The target was a STAS/SEC14 domain-containing protein from Archangiaceae, with this sequence: MITFDDASWPLLTVSFTGKNSSQDFDAYLTRLSEYLQRGDKHAVIIDTQGLSAGPTLEQRQRQVGWVQANLSALRLRSLGTAFVINSPFIRLALNIVYQIQPLPTPYTIVGDLKMARHWALERFQAAGLTLPVMASPRRGSAGAGSE

Its site centred on a largely hydrophobic helix carrying Phe89, Ile90, Leu92, Ala93 and Ile96, flanked by Ser87, a loop from Ser52 to Pro55, and the helical residues Leu57 and Arg60.

The starting binder was an 80-residue minibinder: MSLREAIELLRRAAAGVKDPNFSFLVRFLAVAPDPREFLRRLARMARERLPEDERGEGAPIAEDEIAMFRLIVRAYRAVQ

All structures and binding effects here were predicted by computation, not measured. Each design was built on and compared with the reference, meaning the best design up to that point. Mutations were always in the binder.

The first design changed asparagine 21 to glycine and phenylalanine 24 to tyrosine in helix 2. Both original residues touched target Ile90, and Phe24 also met Pro55. The modelled interface improved greatly, and this became the reference. The pose shifted: Tyr24 hydrogen-bonded to the target backbone at Gly54 and Pro55, binder Asp19 bonded to Ser87, and binder Leu42 reached Leu92. The hydroxyl probably anchored the target loop while glycine allowed a closer approach, though their contributions were not separated.

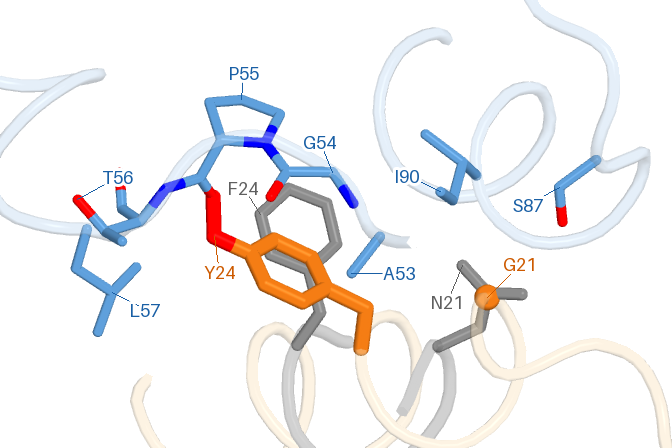
Asparagine 21 to glycine and phenylalanine 24 to tyrosine, with old side chains gray, new ones orange, and target residues including Gly54, Pro55 and Ile90 blue. Throughout, dashed lines are the polar contacts of just the one model drawn; the text counts only contacts that most of the models share.

Next came methionine 45 to tyrosine in helix 3 and methionine 68 to tryptophan in helix 4. Met45 lay against target Leu92, Asn95 and Ile96, and Met68 against Phe89. The pair was predicted to impair binding severely. No reliable pose emerged, perhaps because rigid rings could not fit where flexible methionines had.

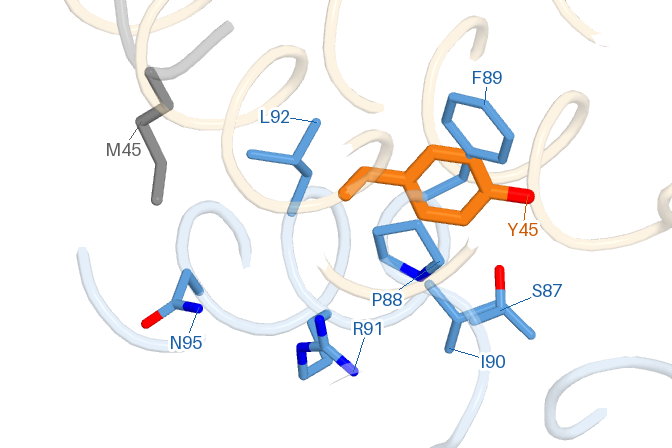
Methionine 45 to tyrosine, overlaid on the reference pose near target Leu92 and Asn95.

Valine 31 to glutamate altered a helix 2 residue that grazed target Leu57. The design scored about level with the reference and was not kept. Glu31 formed a salt bridge with target Arg60, whose benefit may have been offset by the cost of shedding water.

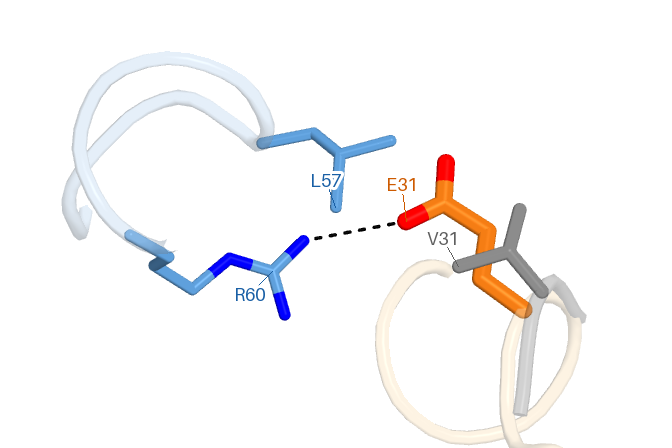
Valine 31 to glutamate beside target Leu57 and Arg60.

Phenylalanine 22 to serine, in helix 2, was paired with leucine 42 to tryptophan, in helix 3. Phe22 touched target Phe89, while Leu42 sat against Leu92 and Ile96. By the model, this design was far less likely to bind. It could not be placed with confidence, possibly because tryptophan crowded the target helix.

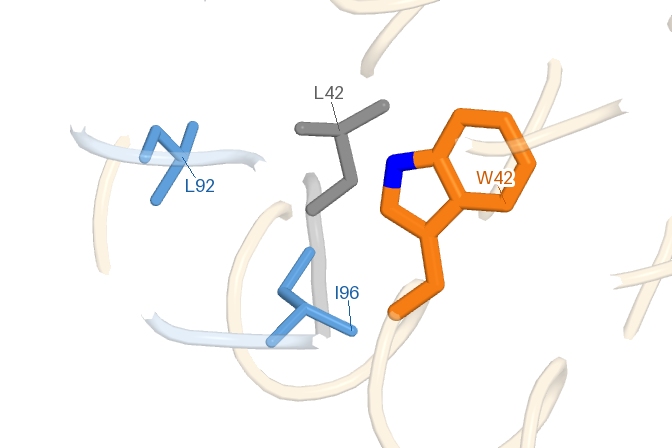
Leucine 42 to tryptophan beside target Leu92 and Ile96.

Another design combined phenylalanine 22 to valine with glutamate 65 to arginine. Both old residues met target Phe89, and Glu65, in helix 4, also touched Pro88. It scored far below the reference. The replacements kept those partners, but packing was lost between binder Asp19 and target Ser87, and between binder Arg49 and target Leu92. Charge reversal may have disturbed nearby side chains, though the contacts hardly explained so large a drop.

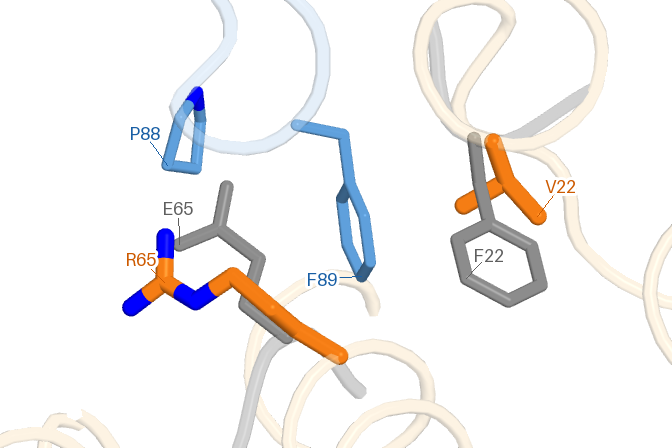
Glutamate 65 to arginine and phenylalanine 22 to valine near target Pro88 and Phe89.

Phenylalanine 28 to valine shrank a helix 2 residue resting against target Arg60, Ala93 and Val97. The mutation was expected to help and was carried forward. Val28 only brushed those residues, while binder Tyr24 gained contact with Ala93. Removing the ring plausibly let the tyrosine settle closer.

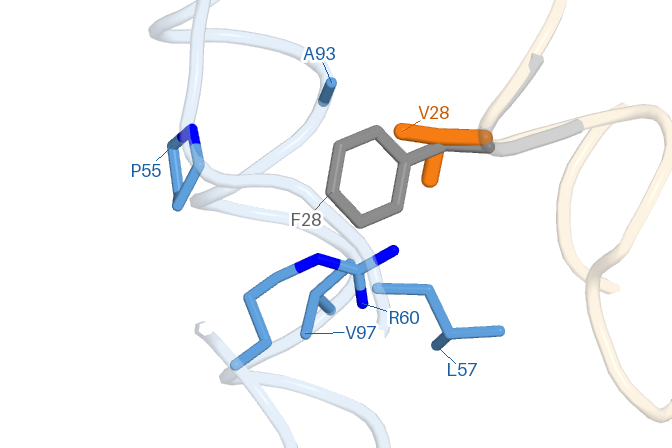
Phenylalanine 28 to valine facing target Arg60, Ala93 and Val97.

Glycine 21 to leucine added a side chain where the binder skimmed target Ser52, Ser87, Phe89 and Ile90. The modelled interface deteriorated sharply, leaving no dependable pose. There was probably no room for leucine at such close range.

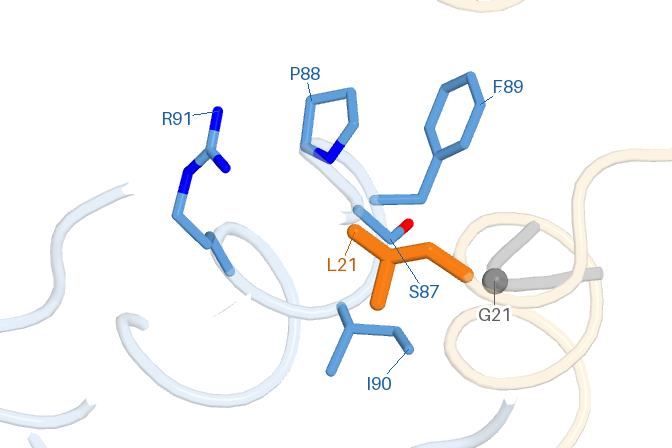
Glycine 21 to leucine, overlaid on the reference pose near target Ser87, Phe89 and Ile90.

In helix 3, phenylalanine 38 to glycine accompanied arginine 41 to phenylalanine. Phe38 covered target Ala93 and Ile96; Arg41 touched Ile96 and Ile100 and hydrogen-bonded to Gln99. Together they were expected to hurt badly. Gly38 scarcely reached Ile96, Phe41 met Asn95, Ile96 and Gln99 without the hydrogen bond, and binder Met45 lost Ile96. Thinner packing, the missing bond and glycine's tendency to loosen helices could all have contributed.

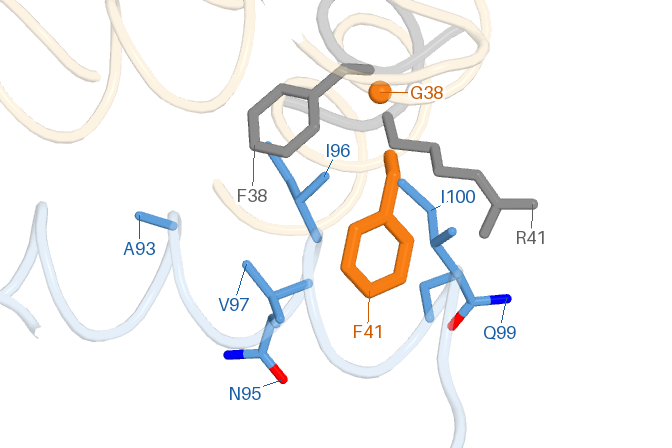
Phenylalanine 38 to glycine and arginine 41 to phenylalanine along target Ala93, Ile96 and Gln99.

Arginine 41 to tryptophan and leucine 42 to aspartate replaced neighbours that together contacted target Leu92, Ile96, Gln99 and Ile100. The result scored far below the reference and had no trustworthy pose. Burying a carboxylate against hydrophobic residues was a likely cost, and tryptophan may have added another.

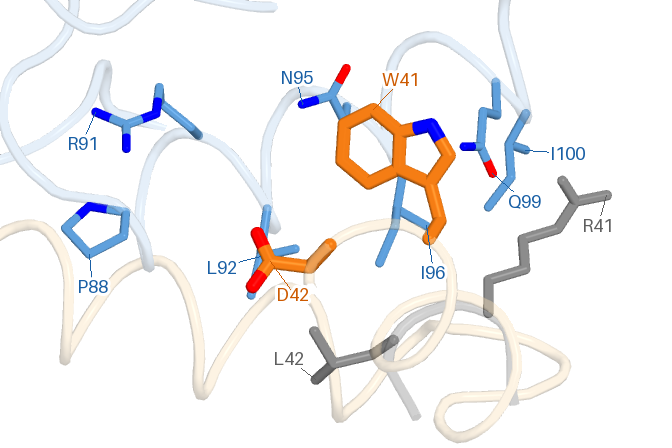
Arginine 41 to tryptophan and leucine 42 to aspartate, overlaid on the reference pose near target Leu92, Ile96 and Gln99.

Glycine 21 to isoleucine came with leucine 25 to isoleucine. Gly21 lay near target Ser87 and Ile90, and Leu25, a turn along helix 2, touched Phe89 and Ala93. Binding became much less likely, by the model, with no clear placement. Crowding at position 21 would again fit, although altered branching at 25 might also have mattered.

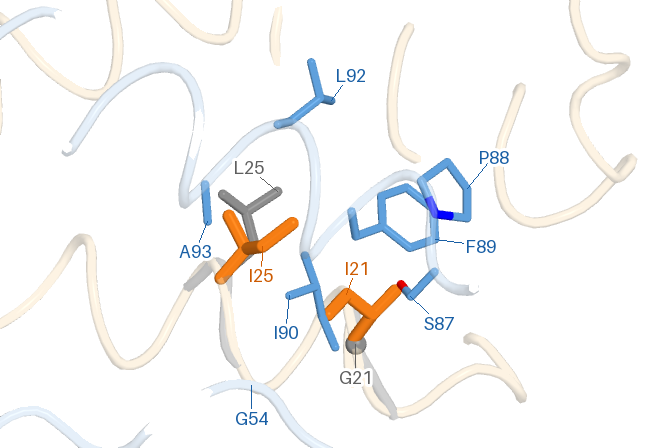
Glycine 21 and leucine 25 to isoleucine, overlaid on the reference pose near target Phe89, Ile90 and Ala93.

Leucine 42 to arginine was tried with phenylalanine 69 to tyrosine. Leu42 contacted target Leu92 and Ile96, and Phe69, in helix 4, contacted Phe89 and Leu92. These mutations were predicted to impair binding greatly, and the pose was uncertain. Both brought polar groups to a greasy surface that presumably offered them no partners.

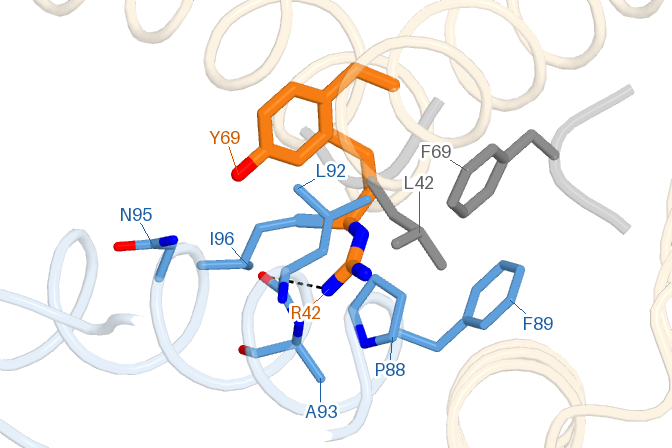
Leucine 42 to arginine and phenylalanine 69 to tyrosine around target Phe89, Leu92 and Ile96.

Leucine 25 to tyrosine, alone, changed a residue nestled against target Phe89 and Ala93. It scored far below the reference, yielding no convincing complex. The space that held leucine was probably too tight and nonpolar for a phenol ring.

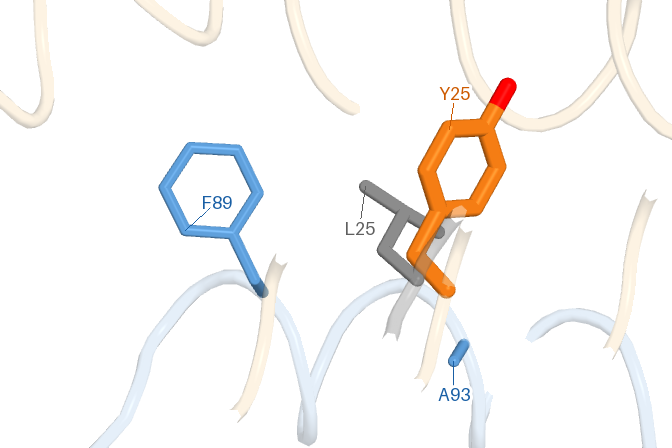
Leucine 25 to tyrosine beside target Phe89 and Ala93.

Tyrosine 24 to arginine replaced the ring that touched target Gly54, Pro55, Ile90 and Ala93 and bonded to the Pro55 backbone. This was expected to hurt. Arg24 contacted only Ala53 and Ile90, and binder Pro20 lost target Ser52, suggesting that arginine held the loop less well.

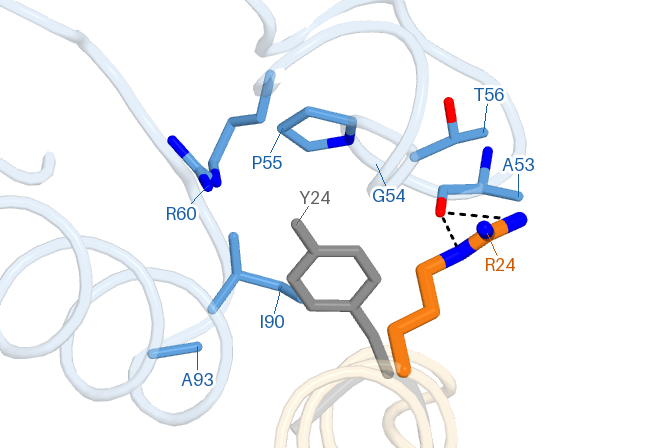
Tyrosine 24 to arginine among target Ala53, Pro55 and Ile90.

Phenylalanine 22 to valine returned alongside tyrosine 24 to isoleucine, altering one contact with target Phe89 and the bridge between the Pro55 loop and Ile90. The modelled interface deteriorated. Val22 still met Phe89, but Ile24 reached only Ile90, so losing the loop was again a plausible cause.

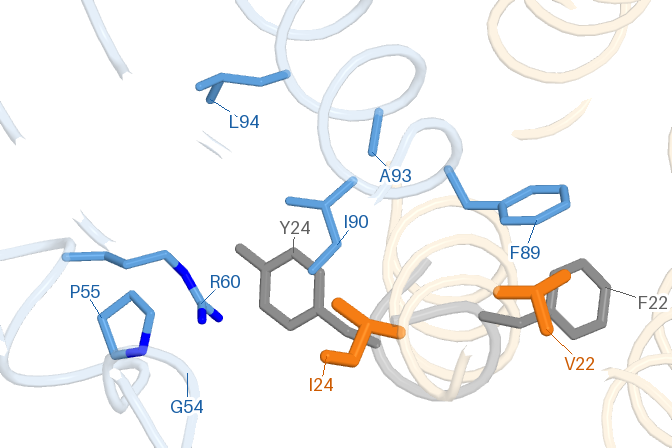
Phenylalanine 22 to valine and tyrosine 24 to isoleucine near target Pro55, Phe89 and Ile90.

Valine 28 to leucine was joined by glutamate 65 to histidine. Val28 lightly touched target Arg60, Ala93 and Val97, and Glu65 met Pro88 and Phe89. Predicted binding was essentially unchanged, and the reference stayed. Both replacements kept the same contacts, suggesting some tolerance at these positions.

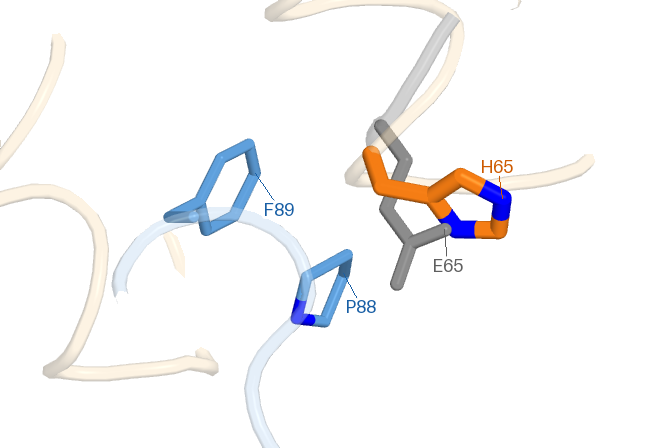
Glutamate 65 to histidine beside target Pro88 and Phe89.

Phenylalanine 22 to alanine was combined with valine 31 to glutamate. Phe22 lay against target Phe89, while Val31 by now had no consistent partner. The design scored above the reference and replaced it. Ala22 kept Phe89, which binder Val17 also reached; Glu31 touched target Leu57; and binder Tyr24 gained a hydrogen bond to Arg60. Alanine may have let the binder close around Phe89. Glu31 had been neutral earlier, but with Phe28 present, so neither mutation could take sole credit.

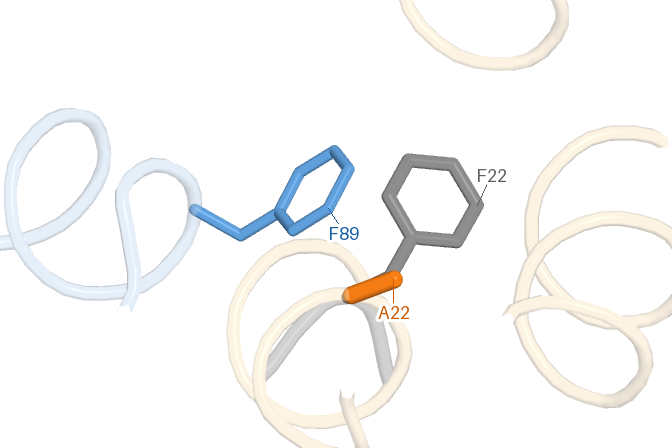
Phenylalanine 22 to alanine beside target Phe89.

Leucine 42 to tryptophan and arginine 49 to methionine changed two helix 3 residues touching target Leu92, with Leu42 also on Ile96. The model made this design far less likely to bind. Trp42 kept only Ile96, and Met49 merely grazed Pro88. Both had left Leu92, perhaps because the bulky indole displaced the helix.

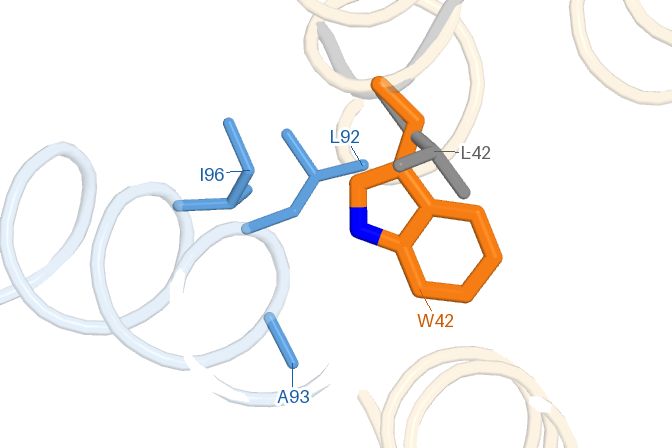
Leucine 42 to tryptophan near target Leu92, Ala93 and Ile96.

The best design overall carried Gly21, Ala22, Tyr24, Val28 and Glu31, and scored far above the start with a confidently predicted interface: MSLREAIELLRRAAAGVKDPGASYLVRVLAEAPDPREFLRRLARMARERLPEDERGEGAPIAEDEIAMFRLIVRAYRAVQ

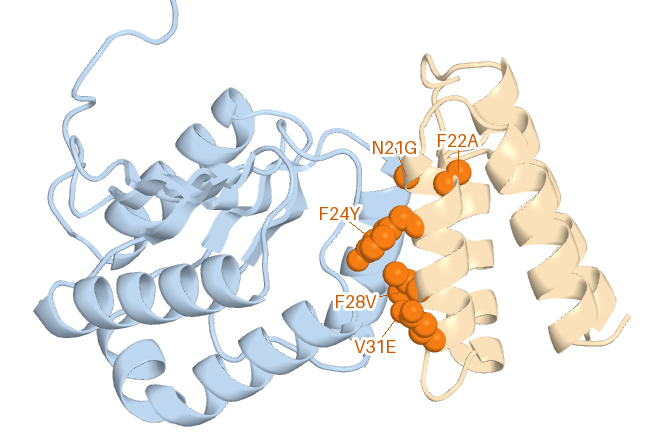
The final complex, with the target pale blue, the binder pale orange and side chains that differ from the start as orange spheres.

The predictions favored a fitted hydrophobic surface over target Phe89, Leu92, Ala93 and Ile96, supplied by binder Leu25, Phe38, Leu42, Met45, Met68 and Phe69. Hydrogen bonds bordered it, from binder Tyr24 to the Pro55 backbone and Arg60, from Asp19 to Ser87, and from Arg41 to Gln99. On binder helix 2 they favored glycine at 21, tyrosine at 24, an aliphatic residue at 28, and alanine at 22 together with glutamate at 31. They disfavored bulk at 21, tyrosine at 25 and losing the loop bond at 24. On the weaker evidence of paired mutations, they also argued against charge or tryptophan at 42, glycine at 38, arginine at 65, and aromatic rings at 41, 45 and 68.